# Substitutions in an antibody against an IS3/IS911 transposase

The target was an IS3/IS911 family transposase from Betaproteobacteria, possibly a single domain of the full protein.

Target sequence: MMNNKPTSGRRQRRVHSPEFKAKVALAALREDKTLAELSQQYALHPTQITEWKRQLLEYAADGCMTSS

The site spanned two helical stretches, P18 to L29 and W52 to A60, and the loop residues D62 and G63. It mixed nonpolar and aromatic side chains, such as L26, L56 and Y59, with charged ones, such as E19 and K23. The binder was an antibody Fv, numbered here sequentially along each chain.

Starting design: VH: QVQLKQSGPGLVQPSQSLSITCTVSGFDLSLYIIHWVRQSPGKGLEWLGLIFIIGTTHYSPAFISRLSISEDNSKSQVFFKMNSLQADDTAIYFCARTPPFSPNRAMIYWGQGTSVTVSS VL: DIVMTQSQKFMSTTVGDRVSITCKASQNINNYLAWYQQKPGQSPKLLIYSASNRHTGVPDRFTGSGSGTDFTLTISNMQSEDLADYFCQQQYRRSLYTFGGGTKLEIK

A model of the two together, with the target as the first chain:
């Protein structure tokens, strides 16, 4: 079972790969699963999933980067 | 290991179409962005367009009227088609990969290039 | 369009020298700039991303600096294998990348 506490001493210290972010954002875009289900499946906070989905949609719409 | 391999068309007659296939391996094409770039002595490196991970395309304004980029993820292939070629379209054409969610937006992986000569 | 200018088309150098190649953007691009090396008959190879970060495997004699509109690639202790063309590229707009015109390093 996944450890809910970061082992490196800080919350969210790991950097997720671009490929993983893309996979999660695509899963969120399909809406086959709820945000809560995706959060549990990928061990991510729902806010992170929502942010990656937003970034993907912005890129698709105008090719501009995430605003932040 | 990541590879992008390009078909090699060579010679094209004026006003005809150019088609190049970029076949990728070592990564899931559906999760990455493929760009097309050409290089000529007179114009240097020119970015032509991209296909985004959800199939959306963006084209350079200079090429939007005659450029089409498509993909078949089941074959790990990206297709480049440019219509109405003229002599100044003579160049080496490259495909290149970038990730959609990285502070590193650079083109790390490139195809080997396809040398295209437009002559009558 | 964001125009990228490399004012030196050719630069003469010798092994052991320190060489600085400049690139100027027509508008602020923050740090969204890459440097590429290209040798005859090869595809471009990434050297520097995000203005100053060396790509994996790039020797530490290659240093990128600058932000905003003025960028520099510096090669310290120039080696013979560093003779190549060098291109900057802005990546501020993900849907419209543009390249500098290139700088060719030559032996004096």
């Amino acid at each position: 079972m996944m450890n809910n506490k970061p082992t490196s001493g800080r919350r969210q210290r790991r950097v997720h790969s671009p490929e993983f972010k893309a996979k999660v954002a695509l899963a969120a875009l399909r809406e086959d699963k709820t945000l809560a289900e995706l959060s549990q499946q990928y061990a991510l906070h729902p806010t992170q999933i929502t942010e990656w989905k937003r970034q993907l949609l912005e890129y698709a719409a105008d090719g501009c980067m995430t605003s932040s | 290991q990541v590879q992008l391999k390009q078909s090699g068309p060579g010679l094209v007659q004026p006003s005809q179409s150019l088609s190049i296939t970029c076949t990728v391996s070592g990564f899931d094409l559906s999760l990455y962005i493929i760009h097309w770039v050409r290089q000529s002595p007179g114009k240097g490196l020119e970015w032509l367009g991209l296909i985004f991970i959800i199939g959306t395309t963006h084209y350079s304004p200079a090429f939007i009227s005659r450029l089409s980029i498509s993909e078949d993820n089941s074959k790990s292939q990206v297709f480049f088609k440019m219509n109405s070629l003229q002599a100044d379209d003579t160049a080496i054409y490259f495909c290149a990969r970038t990730p959609p969610f990285s502070p590193n937006r650079a083109m790390i992986y490139w195809g080997q290039g396809t040398s295209v000569t437009v002559s009558s | 369009d964001i125009v990228m200018t490399q004012s030196q088309k050719f630069m003469s150098t010798t092994v052991g020298d320190r060489v600085s190649i400049t690139c100027k953007a027509s508008q602020n691009i923050n740090n969204y700039l890459a440097w590429y090396q290209q040798k005859p008959g090869q595809s471009p190879k990434l050297l520097i991303y995000s203005a100053s970060n060396r790509h994996t495997g790039v020797p530490d004699r290659f240093t990128g600096s600058g932000s905003g509109t003025d960028f520099t690639l510096t090669i310290s202790n120039m080696q013979s294998e560093d003779l190549a063309d060098y291109f900057c590229q802005q990546q501020y707009r993900r849907s419209l990348y543009t390249f500098g015109g290139g700088t060719k390093l030559e032996i004096k």

All structures and binding outcomes here were computed, and none was measured in an experiment. Each design was compared with the template, meaning the best design up to that point. Antibody residues are marked heavy-chain or light-chain, and the rest belong to the target.

1. Heavy-chain H58E, in CDR-H2, was disfavored by the calculation. Neither the starting antibody nor this more acidic variant could be placed reliably on the target, so there were no contacts to explain the difference. The starting design remained the template.

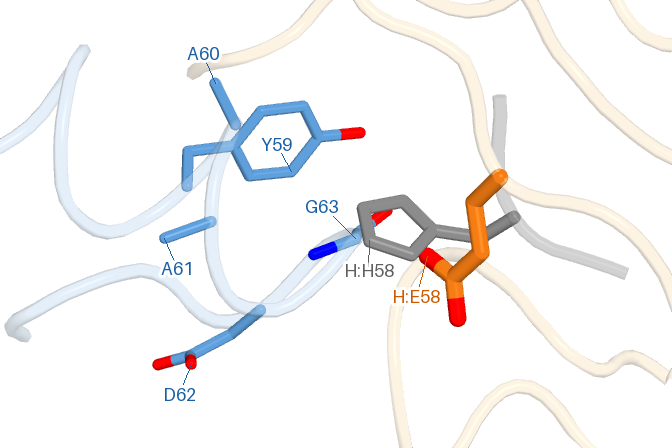
Heavy-chain H58E, with the old side chain in gray, the new one in orange and target Y59 through G63 in blue. In every panel, a dashed line is a polar contact in that particular model; some don't hold up in repeat predictions, and the text doesn't count them.

2. With heavy-chain P100V, computed binding went up. The proline version had no dependable binding mode, whereas the valine in CDR-H3 rested against target Y59. Proline restricts the backbone, so replacing it may have let the loop settle while offering a nonpolar surface to the tyrosine ring. This design became the template.

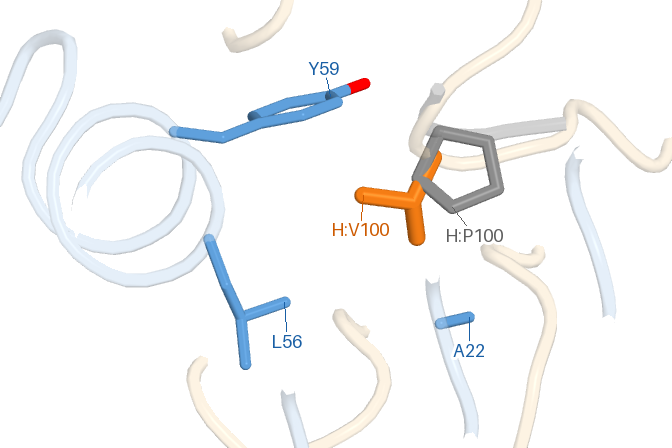
Heavy-chain P100V beside target A22, L56 and Y59.

3. Heavy-chain L31E sent computed binding sharply down. The CDR-H1 leucine had lain against target E19, A22 and K23, and with glutamate the antibody's placement became uncertain. Although K23 offered a possible charge partner, losing a nonpolar contact and bringing an acid near E19 probably mattered more.

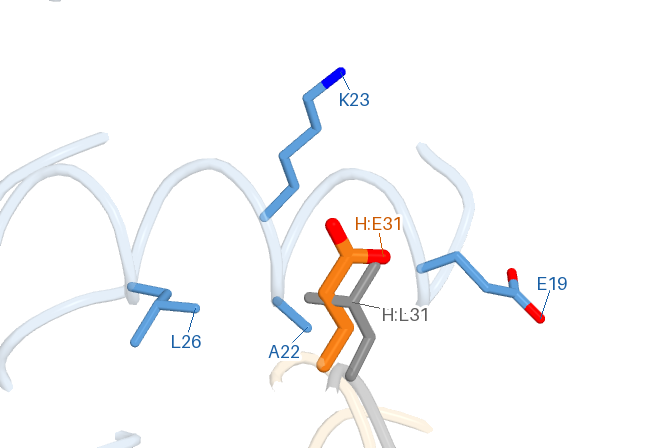
Heavy-chain L31E with target E19, A22, K23 and L26.

4. The calculation disfavored heavy-chain D28N. Aspartate and asparagine at this CDR-H1 position both only grazed target E19, and elsewhere heavy-chain H58 gained a contact with target G63. Removing a negative charge near a glutamate might have been expected to help, and the contacts did not explain why it hurt.

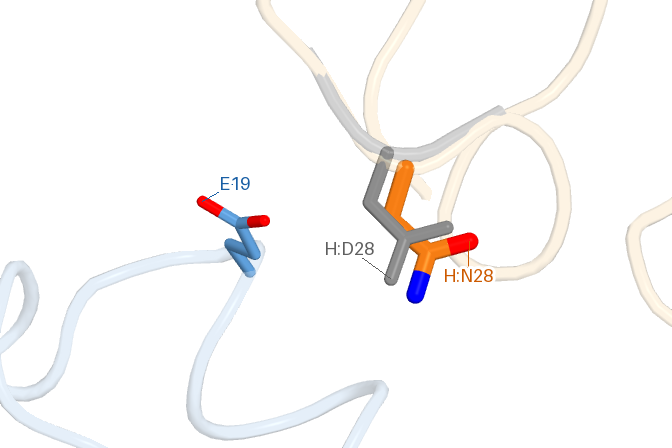
Heavy-chain D28N near target E19.

5. Heavy-chain V100F left computed binding about level. Valine had touched target Y59, while phenylalanine also reached Q55 and L56, and heavy-chain H58 picked up a contact with Y59. The wider footprint brought no net benefit, perhaps because fitting the ring carried a cost of its own. The template kept its valine.

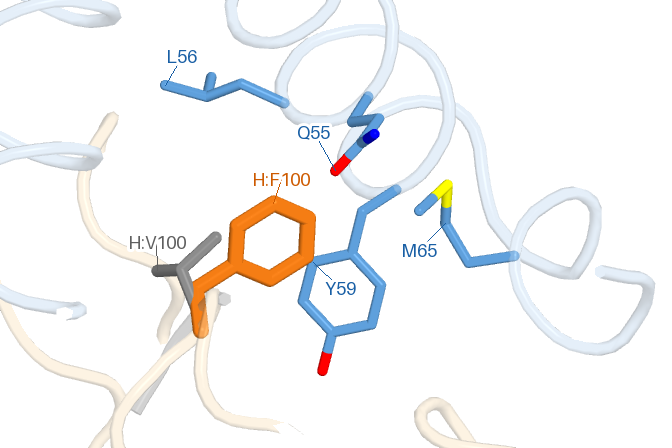
Heavy-chain V100F among target Q55, L56, Y59 and M65.

6. After heavy-chain T98L, computed binding went down. The CDR-H3 threonine had brushed target Y59, but leucine made no lasting contact. Elsewhere, heavy-chain I53 gained target L26, heavy-chain F101 gained Y59 and light-chain R94 gained G63, while heavy-chain I33 lost Y59 and heavy-chain S102 lost P18. Such scattered changes suggested that the larger side chain had shifted the loop into a poorer overall fit.

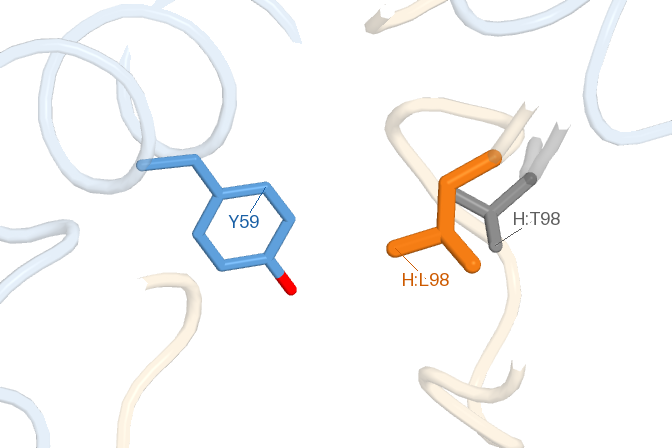
Heavy-chain T98L and target Y59.

7. Light-chain Q91D was favored by the calculation. Neither glutamine nor aspartate at this CDR-L3 position held a contact with the target, but target Y59 gained heavy-chain F101 as a partner and lost heavy-chain I33. The benefit was therefore probably indirect, perhaps through the way the light chain supported CDR-H3. The substitution joined heavy-chain P100V in the template.

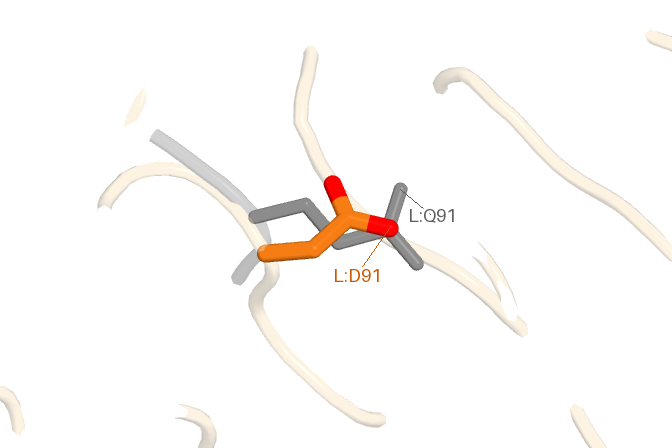
Light-chain Q91D, with no target residue close enough to be drawn.

8. Heavy-chain D28Y was strongly disfavored by the calculation. Aspartate had made only glancing contact with target E19, yet with tyrosine no reliable complex emerged. Since asparagine had also done worse, the aspartate may have helped to shape CDR-H1, a role that its target contacts would not reveal.

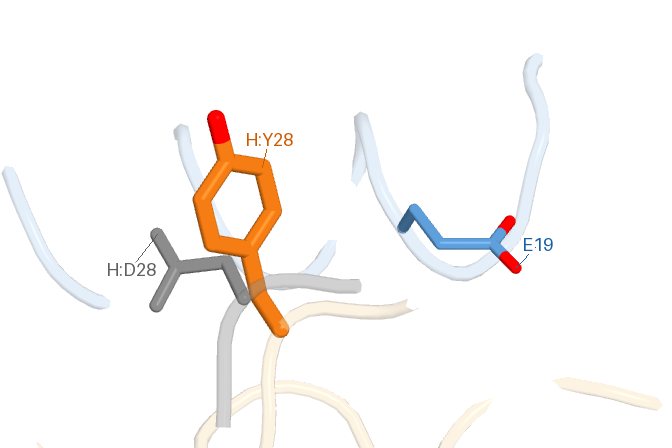
Heavy-chain D28Y shown with target E19.

9. With heavy-chain F101L, computed binding fell steeply. The CDR-H3 phenylalanine had bridged both helices, touching target P18, K21, A22 and A25 on one and W52, Q55, L56 and Y59 on the other. Leucine kept only K21, W52 and Q55, and heavy-chain I54 lost target A60. New contacts with Y59, through packing by heavy-chain I33 and a backbone hydrogen bond from heavy-chain H58, did not compensate. Leucine was nonpolar too, but apparently could not fill the space that the broad, flat ring had occupied.

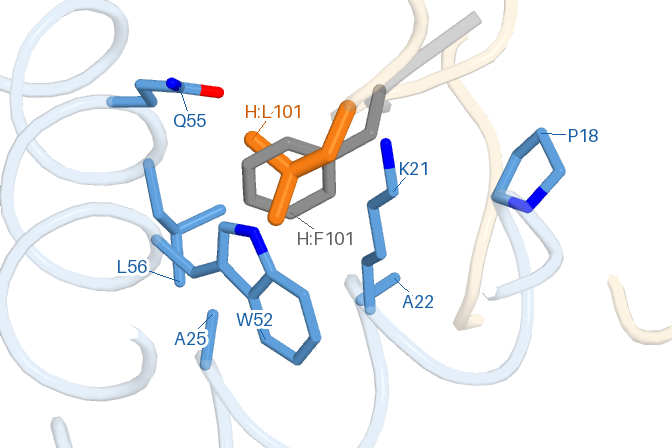
Heavy-chain F101L with target P18, K21, A22, A25, W52, Q55 and L56.

10. Heavy-chain Y32V lowered computed binding. The CDR-H1 tyrosine had leaned on target E19, whereas valine had no persistent partner on the target. The shorter side chain most likely could not span the gap.

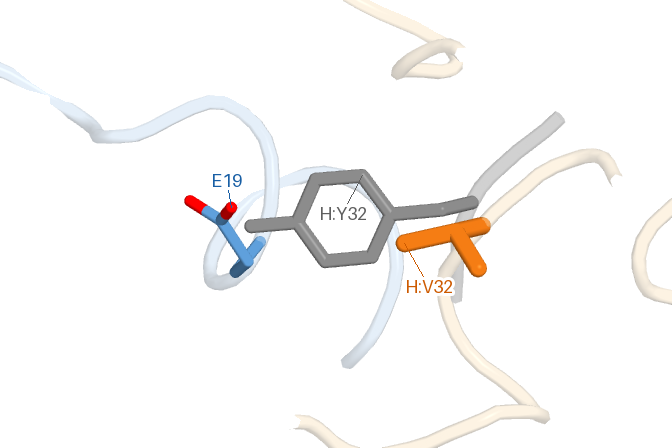
Heavy-chain Y32V alongside target E19.

11. Light-chain L96R made little difference to computed binding. The CDR-L3 leucine had touched target M65, and arginine gave up that contact. Instead, heavy-chain R105 hydrogen-bonded to the M65 backbone, and heavy-chain F101 gained M65 while losing target Y59. These exchanges may have roughly cancelled, and the template retained leucine.

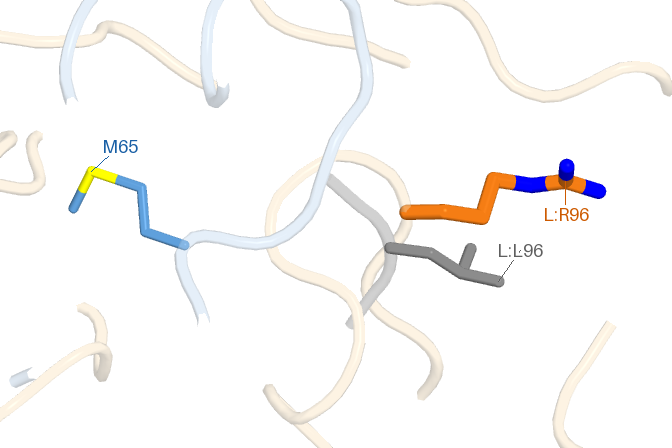
Light-chain L96R and target M65.

12. The calculation favored heavy-chain I54T. Isoleucine at this CDR-H2 position had sat against target A60, while threonine met L56. Threonine is also branched near the backbone but is smaller and partly polar, which may have let the loop sit more comfortably along the helix. No hydrogen bond from its hydroxyl to the target was seen. This design became the template.

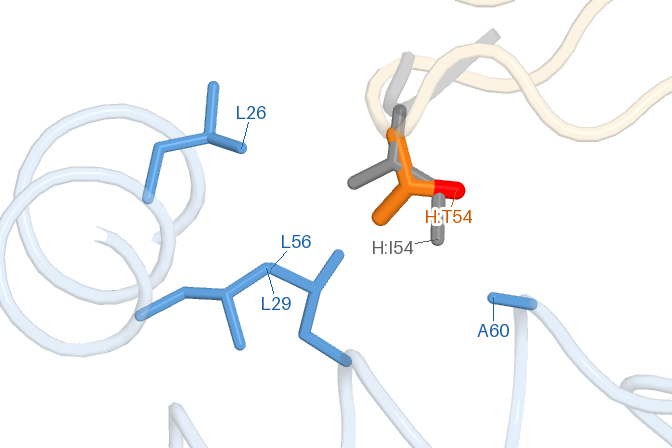
Heavy-chain I54T among target L26, L29, L56 and A60.

13. Heavy-chain F101L, made on the updated template, drove computed binding far down. The ring's broad contact with both helices again shrank to target K21, W52 and Q55, and heavy-chain V100 lost Y59. Heavy-chain Y32 gained a hydrogen bond to target E19, but heavy-chain D28 brought its own negative charge close to that glutamate. A large loss on both templates strengthened the case that the ring anchored the modelled interface.

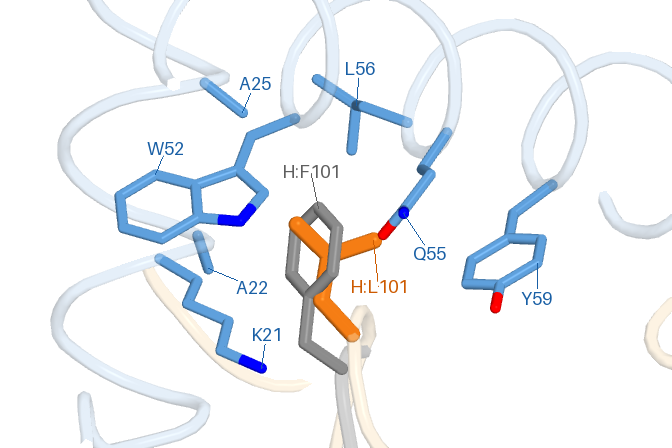
Heavy-chain F101L with target K21, A22, A25, W52, Q55, L56 and Y59.

14. Heavy-chain I53L was disfavored by the calculation. Both isomers contacted target L26 and L56 from CDR-H2, so a change of partners could not explain the result. Isoleucine's branching may simply have matched the surface of those leucines better.

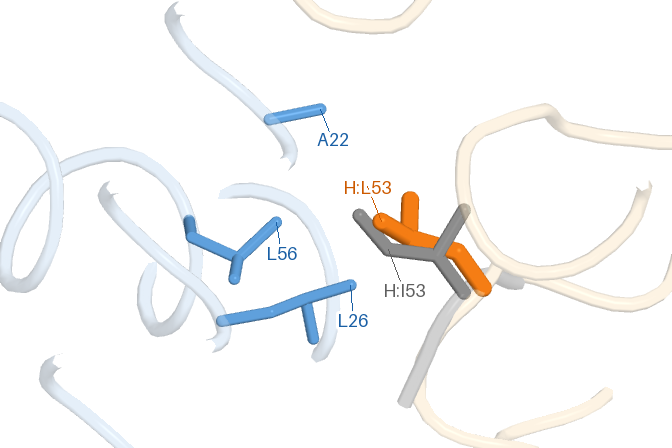
Heavy-chain I53L beside target A22, L26 and L56.

15. On making heavy-chain V100I, computed binding went down sharply. Isoleucine kept valine's contact with target Y59 and added L56, so the contacts gave no evident reason for the loss. Size alone was no explanation either, since phenylalanine had been tolerated on an earlier template. The direction in which the extra carbon pointed, or the changed surroundings, may have mattered.

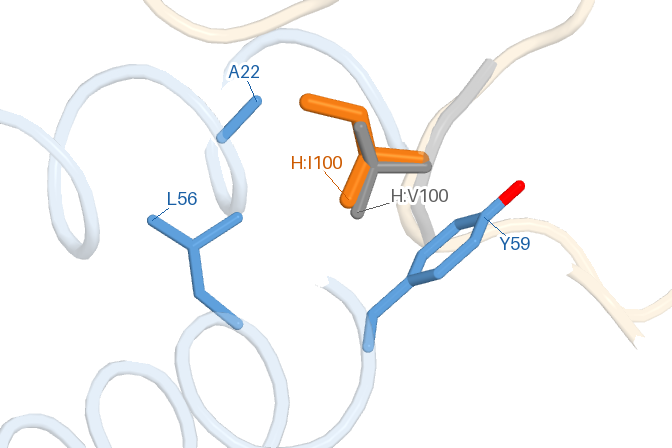
Heavy-chain V100I with target A22, L56 and Y59.

16. Heavy-chain Y32N was heavily disfavored by the calculation. Tyrosine had rested on target E19, and with asparagine the antibody had no trustworthy position on the target. Together with the valine result, this suggested that the position needed the reach or ring of tyrosine, which neither smaller residue supplied.

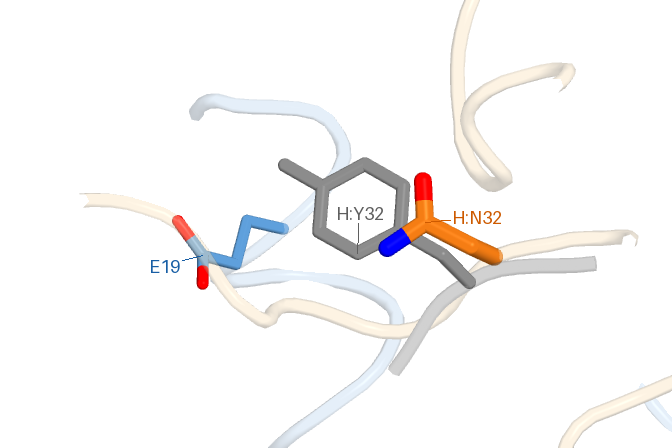
Heavy-chain Y32N, laid onto the template's pose, with target E19.

The best design overall was design 12, carrying heavy-chain I54T/P100V and light-chain Q91D. Its computed binding was far above that of the start, and its interface was predicted with confidence.

Final design: VH: QVQLKQSGPGLVQPSQSLSITCTVSGFDLSLYIIHWVRQSPGKGLEWLGLIFITGTTHYSPAFISRLSISEDNSKSQVFFKMNSLQADDTAIYFCARTPVFSPNRAMIYWGQGTSVTVSS VL: DIVMTQSQKFMSTTVGDRVSITCKASQNINNYLAWYQQKPGQSPKLLIYSASNRHTGVPDRFTGSGSGTDFTLTISNMQSEDLADYFCQQDYRRSLYTFGGGTKLEIK

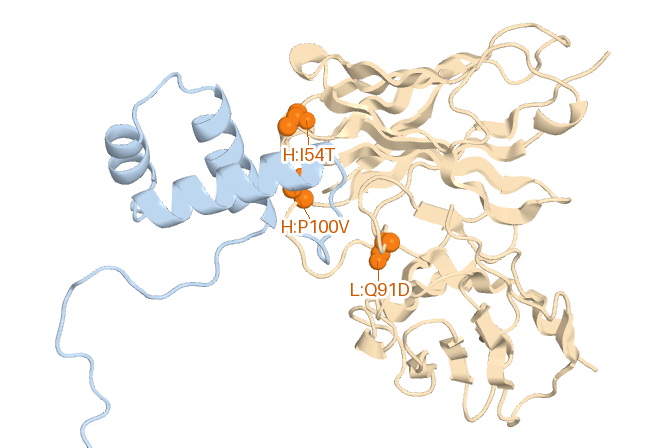
The whole final complex, with the target in pale blue, the antibody in pale orange and the side chains that differ from the start as orange spheres.

The predictions favored a binder that laid nonpolar side chains across both target helices. At the center was the aromatic ring of heavy-chain F101, flanked by heavy-chain V100 on target Y59 and heavy-chain S102 on P18. Along the first helix, the preferred residues were a nonpolar leucine at heavy-chain 31 and a tyrosine at heavy-chain 32 that reached target E19. In CDR-H2, they were isoleucine at heavy-chain 53, against target L26 and L56, and the smaller threonine at heavy-chain 54.

Other contacts completed the modelled interface. Heavy-chain H58 hydrogen-bonded to the backbone of target A60. Heavy-chain F52 covered target L56, Y59 and A60, light-chain R94 lay against Y59, and target D62 took a salt bridge from light-chain R93 and hydrogen bonds from light-chain S95. Of these antibody positions only heavy-chain 58 was varied, so the preferences of the others remained untested.

The predictions argued against glutamate at heavy-chain 31 or 58, smaller replacements for the rings at heavy-chain 32 and 101, proline or isoleucine at heavy-chain 100, and leucine at heavy-chain 53 or 98. They also favored aspartate at heavy-chain 28 and light-chain 91, despite little or no contact with the target. Touching more of the target did not by itself raise computed binding, and even a swap between similar side chains could lower it.